The target was a polcalcin from walnut (Juglans regia), listed as Ole e 3, one of a family of small calcium-binding pollen proteins.

Target sequence: MADDSQVIAERERIFKHFDANGDGKVSAAELGDALSNVSSVTTDEVTRMMSKIDTDGDGFISYQEFMAFASANPEMLKDVARIVKI

The site was a broad, largely helical surface. Its hydrophobic residues included F18, L35, M49, M50, F69, M76, V80 and I83, and its charged ones included E45, K52, E75 and D79. The starting binder was a 93-residue, three-helix miniprotein that laid helix 1 across the site, with helices 2 and 3 adding contacts.

Starting binder: SLELPRAIEMLENIIIFLIFAIVLLQIVEKKIPKSDKRKRRKLIRAGTYVAERFEKYIKKYEKASADLTRIAKNLLRALIRLVKKYKKEADNQ

In silico complex, binder last:
Amino acid sequence: MADDSQVIAERERIFKHFDANGDGKVSAAELGDALSNVSSVTTDEVTRMMSKIDTDGDGFISYQEFMAFASANPEMLKDVARIVKI
Amino acid sequence: SLELPRAIEMLENIIIFLIFAIVLLQIVEKKIPKSDKRKRRKLIRAGTYVAERFEKYIKKYEKASADLTRIAKNLLRALIRLVKKYKKEADNQ
Repeated sequence: MADDSQVIAERERIFKHFDANGDGKVSAAELGDALSNVSSVTTDEVTRMMSKIDTDGDGFISYQEFMAFASANPEMLKDVARIVKI
Repeated sequence: SLELPRAIEMLENIIIFLIFAIVLLQIVEKKIPKSDKRKRRKLIRAGTYVAERFEKYIKKYEKASADLTRIAKNLLRALIRLVKKYKKEADNQ
């Protein structure tokens, strides 16, 4: 809790990499496409897992949806953030 | 008890973050010039670290659901495979 501003900055940095167009959201379909050549996980499994975050069911993950999910999982977020801190 | 629903939720969270990590690794790799071997090595180390952390997360909760654990392990293998691919490409440059 002592580093709330740092956690917020890490969440924003990660989301910006996903949202290259700057439209404030990330397509679940594009996430699935990026997995297609590297994983045996099916598109249905990806869609089902992403629906946990995509609370309005529009097929996109908004900035607000991402931030809420990330804030509930600060340790895992910190680990994944290392990828963008190189 | 209430611990099982929480453990299932944790497995779901692990899966979602692994999806993010795999995609994020590819996005960042594409932004690194092939000639920048130092930054590519840093990316490989970051991916390896994430894989090691998530292996431990999976082990902690794997008894909660065989299906979710299978999905999580498949994604972990994909992350490891991707890191190894980038390492092989960096070594060949």

All structures and binding effects here were computed, not measured in a lab. Every swap was made on the binder, and each variant was built on the running best and compared with it.

## Variant 1: I22V, V23A, E55K

In helix 1, I22 touched target L35, and V23 met target F18, L31 and A34. E55, in helix 2, had no stable partner. Predicted affinity increased over the starting design, and all three swaps were carried forward.

V22 kept L35, A23 kept only F18, and K55 stayed out of contact. Binder Q26 and L82 picked up target V38. Smaller side chains may have let helix 1 settle better, though no swap could be credited individually.

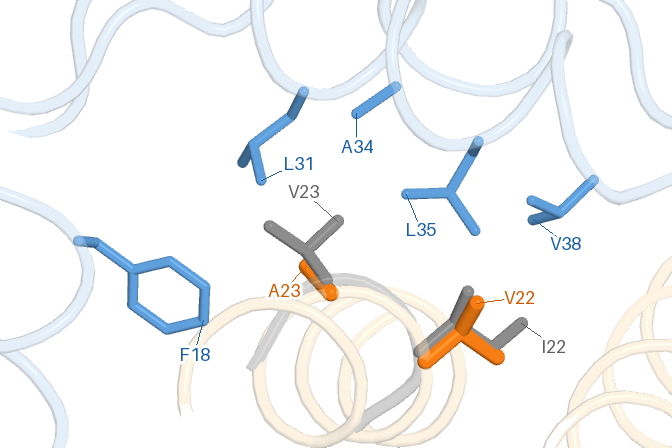
V23A and I22V near target F18, L31, A34, L35 and V38, with old side chains gray, new ones orange and target residues blue. Dashes in these pictures mark polar contacts in a single prediction; the text goes by what most predictions agree on, which may be fewer bonds.

## Variant 2: E52K

Binder E52, in helix 2, made no lasting contact with the target. The E52K form was predicted to grip about as tightly, so the running best stood. Lysine found no partner either, which probably explains why reversing the charge mattered so little.

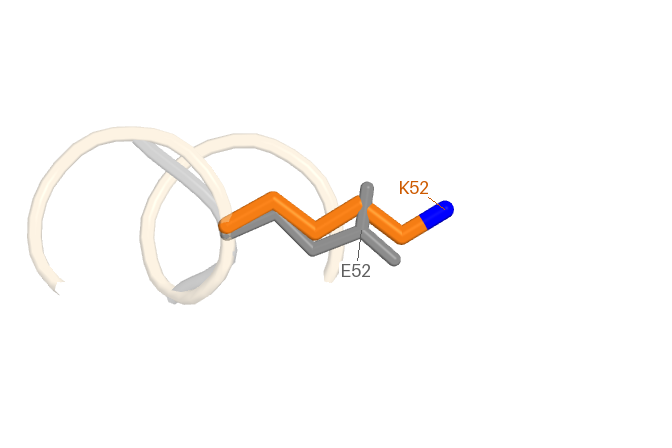
E52K, with no target residue close enough to be drawn.

## Variant 3: F17E, F54Y, L75V

F17, in helix 1, lay against target F69, N73, M76, L77 and V80. F54, in helix 2, touched target M76 and V80, and L75, in helix 3, touched target L35 and V41. These swaps left predicted affinity essentially as it was and were not kept.

E17 retained F69, M76 and L77, Y54 added a hydrogen bond to the M76 backbone, and V75 lost L35. Binder R53 also lost its salt bridge to target E75. Gains and losses may have cancelled.

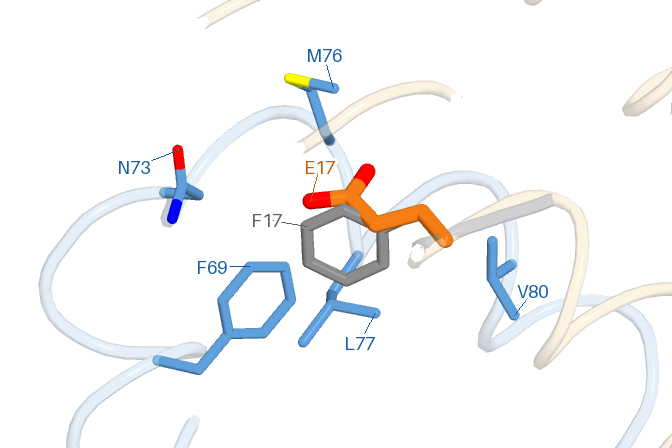
F17E beside target F69, N73, M76, L77 and V80.

## Variant 4: K42L, A78L, R81Q

K42, in helix 2, touched target I86. In helix 3, A78 sat against target S39, and R81 hydrogen-bonded to the backbone of target V38. The computed change in binding was a decrease, and the swaps were dropped.

L42 kept I86 and L78 reached both V38 and S39, but Q81 lost its hold. The hydrogen bond from binder N74 to target S40 also went. Extra bulk at 78 or the missing arginine could have unsettled helix 3.

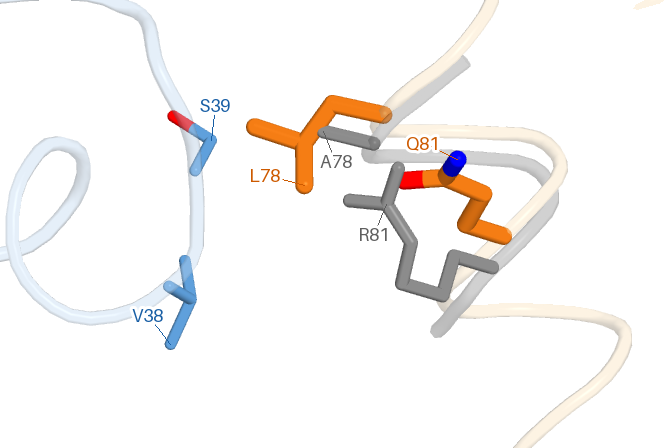
A78L and R81Q next to target V38 and S39.

## Variant 5: K42A

K42 rested on I86, the target's last residue. With K42A in place, the binder was expected to bind about the same, and lysine stayed. Alanine still touched I86, suggesting that the long chain and its charge contributed little.

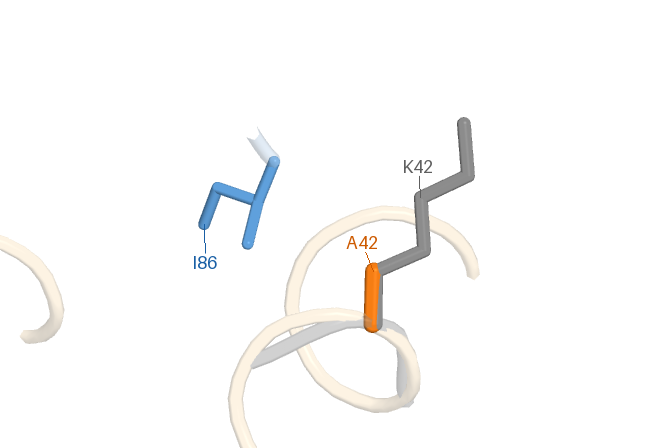
K42A beside target I86.

## Variant 6: L24D, R70Y, L75A

L24, in helix 1, nestled among target I14, H17, F18 and V84. In helix 3, R70 formed a salt bridge with target E45, and L75 touched target L35 and V41. Predicted affinity decreased relative to the running best, so none was kept.

D24 formed a salt bridge with target R11 but kept only V84 of its former neighbors. Y70 had no stable partner, and A75 only grazed L35 and V41. The new ion pair apparently could not repay the lost packing and E45 bridge.

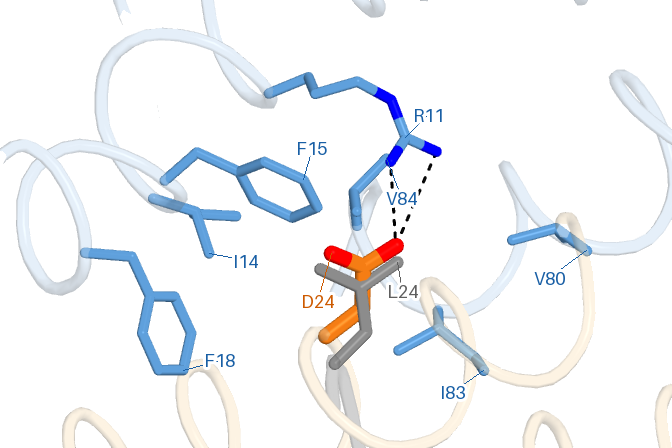
L24D among target R11, I14, F15, F18, V80, I83 and V84.

## Variant 7: K39R

K39, in helix 2, only brushed target I86. The K39R form gripped just about as tightly in the prediction and was not adopted. Arginine made fuller contact with I86, but a touch at the chain's end seemed to be worth little.

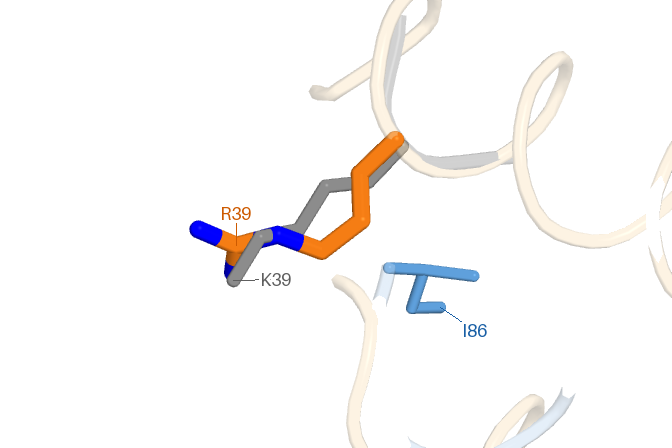
K39R near target I86.

## Variant 8: F17G

Binder F17 spread its ring over target F69, N73, M76, L77 and V80. F17G improved predicted affinity and became part of the running best.

Glycine only skimmed F69, M76 and V80, and binder I14, A21 and V28 lost contacts too. Meanwhile, binder F20 gained target I53 and binder I71 gained target V41. Glycine usually destabilizes a helix, so one plausible reading is that the ring had been crowding the interface, and its removal let other side chains seat better.

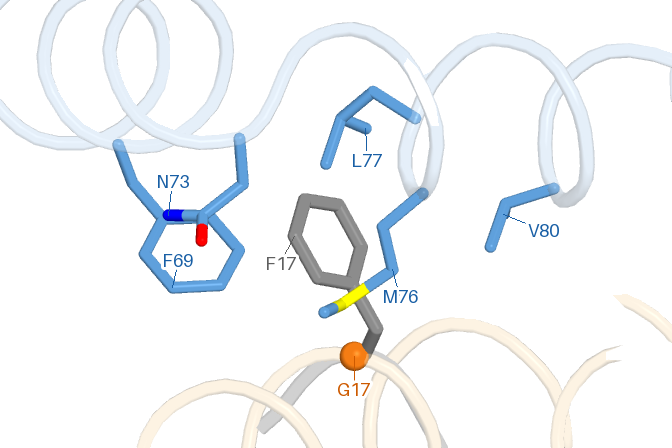
F17G facing target F69, N73, M76, L77 and V80.

## Variant 9: L24R

Binder L24 now touched target I14, H17, F18, I83 and V84. The computed change for L24R was a large decrease in binding, and leucine stayed.

Arginine hydrogen-bonded to H17 and kept all those neighbors except I14. The likely problem was placing a long, charged side chain in a mostly hydrophobic pocket, where one hydrogen bond would hardly offset the cost of shedding water.

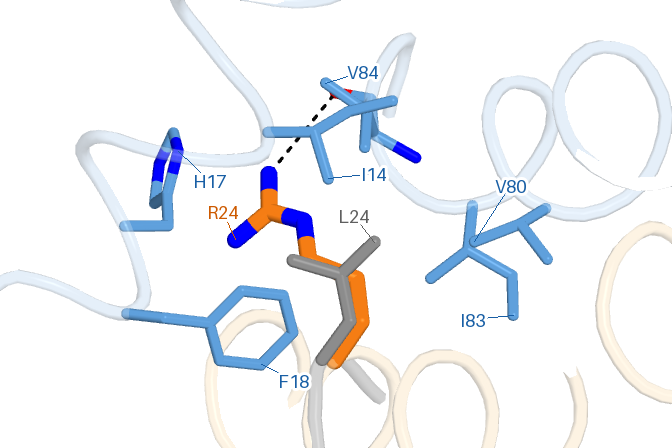
L24R among target I14, H17, F18, V80, I83 and V84.

## Variant 10: N74S

N74, in helix 3, hydrogen-bonded to S40 in a target loop. With N74S, the binder was expected to bind much the same, so asparagine remained. Serine preserved the bond, suggesting that either small polar residue could do the job.

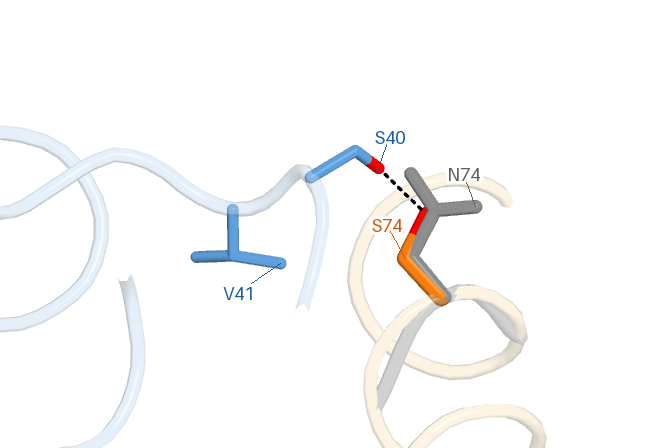
N74S beside target S40 and V41.

## Variant 11: K42R

Binder K42 lay against target I86. With K42R, predicted affinity roughly matched the running best, which was retained. Arginine kept the contact and binder V28 regained I86, again with no evident benefit from this edge of the site.

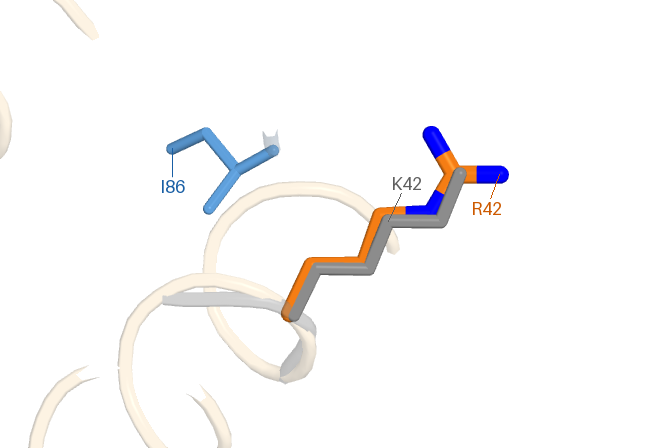
K42R next to target I86.

## Variant 12: E12Y, F20M, L24W

All three sat in helix 1. E12 touched target M49 and formed a salt bridge with target K52. F20 met target F18, M50, I53, F66 and F69, while L24 filled the pocket of target I14, H17, F18, I83 and V84. This form was predicted to grip far less tightly and was discarded.

Y12 lost the salt bridge, M20 kept only F18 and F69, and W24 traded I83 for V80. Tryptophan may have been too large and methionine a poor substitute for the ring, but their effects could not be separated from the lost bridge.

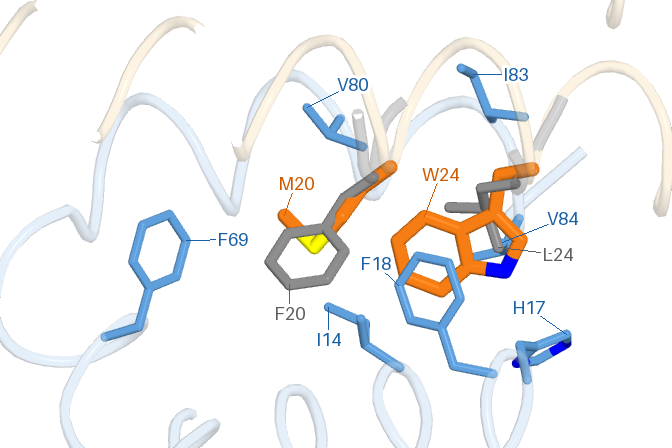
L24W and F20M with target I14, H17, F18, F69, V80, I83 and V84.

## Variant 13: L25F, K42L, L43F

Binder L25 touched target I83, and K42 and L43 both touched target I86. The swaps left modelled affinity about where it was and were not carried forward. F25 only grazed I83, while L42 and F43 kept I86. More hydrophobic bulk seemed to offer nothing near the target's C-terminus.

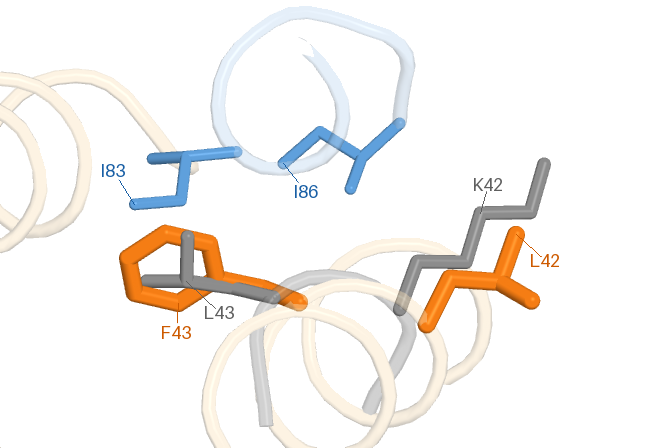
L43F and K42L near target I83 and I86.

## Variant 14: N13T, L68N, L82M

N13, in helix 1, touched target F69 and hydrogen-bonded to target N73. In helix 3, L68 brushed target M49, and L82 met target V38. No clear change in binding was computed, so the running best stood.

T13 lost the hydrogen bond but added target M76, N68 remained marginal, and M82 loosened from V38. These contacts were perhaps minor, or their changes offset one another.

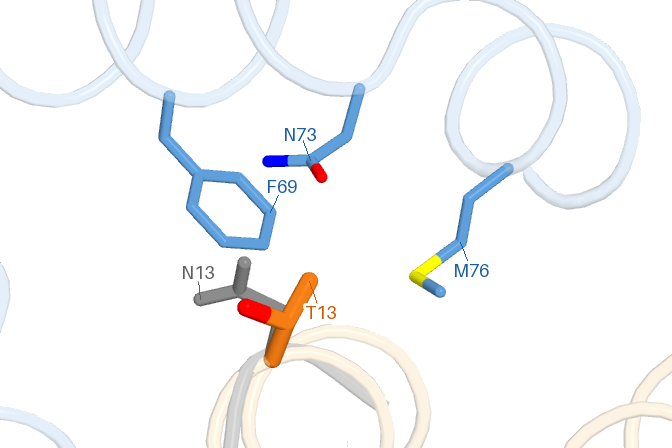
N13T beside target F69, N73 and M76.

## Variant 15: V22W

V22, in helix 1, sat against target L35. With V22W in place, the binder was expected to bind far worse, and valine stayed.

Tryptophan touched target A34, L35 and V38, but binder Q26 lost V38 and binder A78 lost target S39. The big ring probably wedged into space that its neighbors needed, enlarging its own footprint at the expense of the overall fit.

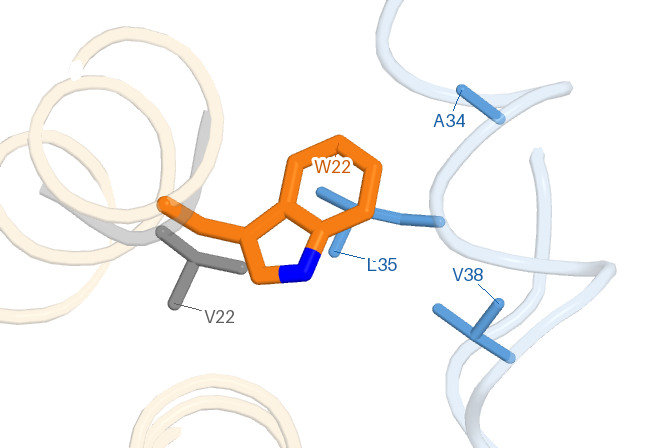
V22W against target A34, L35 and V38.

## Variant 16: G17F, K63G, N74K

G17 skimmed target F69, M76 and V80. K63, in helix 2, had no stable partner, and N74 hydrogen-bonded to target S40. Predicted affinity fell below the running best, and the swaps were dropped.

F17 recovered its old contacts, while binder F20 lost target I53 and binder I71 lost target V41, reversing the gains of variant 8. K74 traded its hydrogen bond for a salt bridge with target E45. The pattern fit crowding at 17, although the other swaps, including a glycine within a helix, could have contributed.

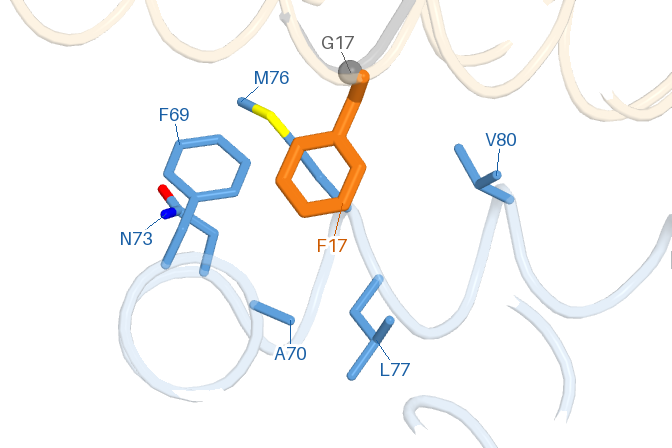
G17F facing target F69, A70, N73, M76, L77 and V80.

## Variant 17: K42N

Binder K42 leaned on target I86. The K42N form was modelled as gripping about equally well and was not kept. Asparagine also reached I86, reinforcing the impression that this position cared little about size or charge.

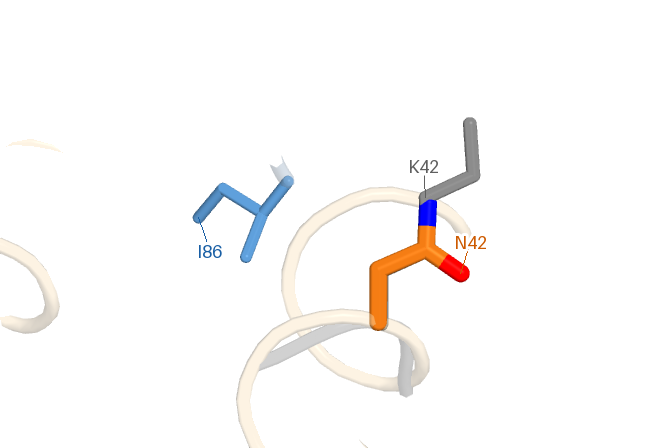
K42N beside target I86.

## Variant 18: Y49R, A66P, N74K

Y49, in helix 2, lay against target D79 and R82. In helix 3, A66 had no lasting contact, and N74 hydrogen-bonded to target S40. Predicted affinity was left much as it was, and the running best stood.

R49 lost D79 and put its positive charge near R82, while P66 stayed out of contact. K74 touched S40 and V41 and bridged to target E45, which may have balanced the repulsion at 49.

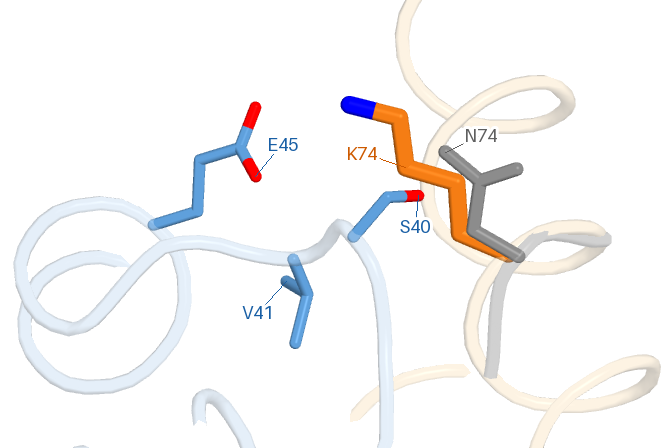
N74K near target S40, V41 and E45.

## Variant 19: I16V, K42R, Y49R

I16, in helix 1, touched target M49, M50, I53 and F69. Binder K42 met target I86, and Y49 met target D79 and R82. The computed change in binding was negligible, so none was adopted.

V16 kept only M50 and F69, R42 kept I86, and R49 again sat close to the like-charged R82. A few contacts appeared elsewhere, but the contacts did not clearly explain the tolerance.

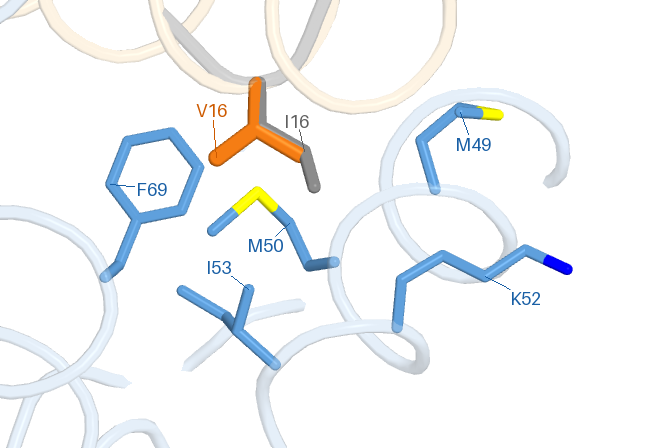
I16V among target M49, M50, K52, I53 and F69.

## What this target wants

The overall best was variant 8, carrying F17G, I22V, V23A and E55K. It was predicted to bind far better than the starting design, with a confidently modelled interface.

Final binder: SLELPRAIEMLENIIIGLIFAVALLQIVEKKIPKSDKRKRRKLIRAGTYVAERFKKYIKKYEKASADLTRIAKNLLRALIRLVKKYKKEADNQ

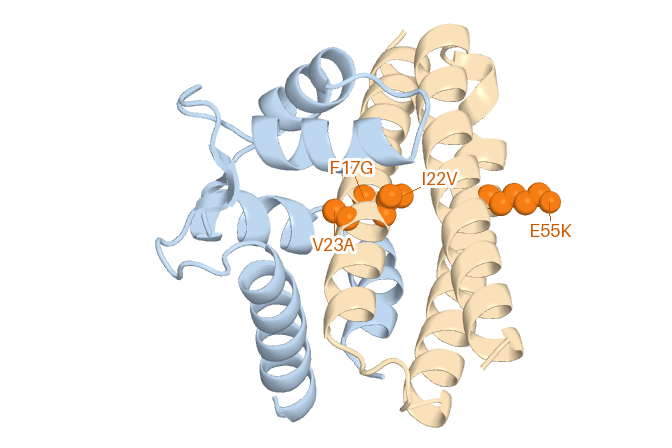
The whole final complex, with the target pale blue, the binder pale orange and side chains that differ from the start as orange spheres.

The predictions favored a hydrophobic helix 1 with carefully sized side chains. Binder I16, I19 and F20 covered the surface around target M50 and F69, and L24 filled the pocket between target F18 and V84. Every variant replacing that leucine fared worse in the models, though only arginine was tested alone. Elsewhere on the helix, less bulk was favored: glycine over phenylalanine at 17, and valine at 22 with alanine at 23, a pair that arrived together with E55K.

Around this core, the favored design kept hydrophobic binder F54 and L75, plus salt bridges from binder E12 to target K52, R53 to target E75 and D79, and R70 to target E45. Binder R81 hydrogen-bonded to the target V38 backbone, and either asparagine or serine at 74 reached target S40. Binder positions 39, 42 and 52 tolerated the swaps tried alone there.

Above all, the predictions argued against a charge at binder position 24 and against large rings at 17 or 22, even when those side chains made contacts of their own.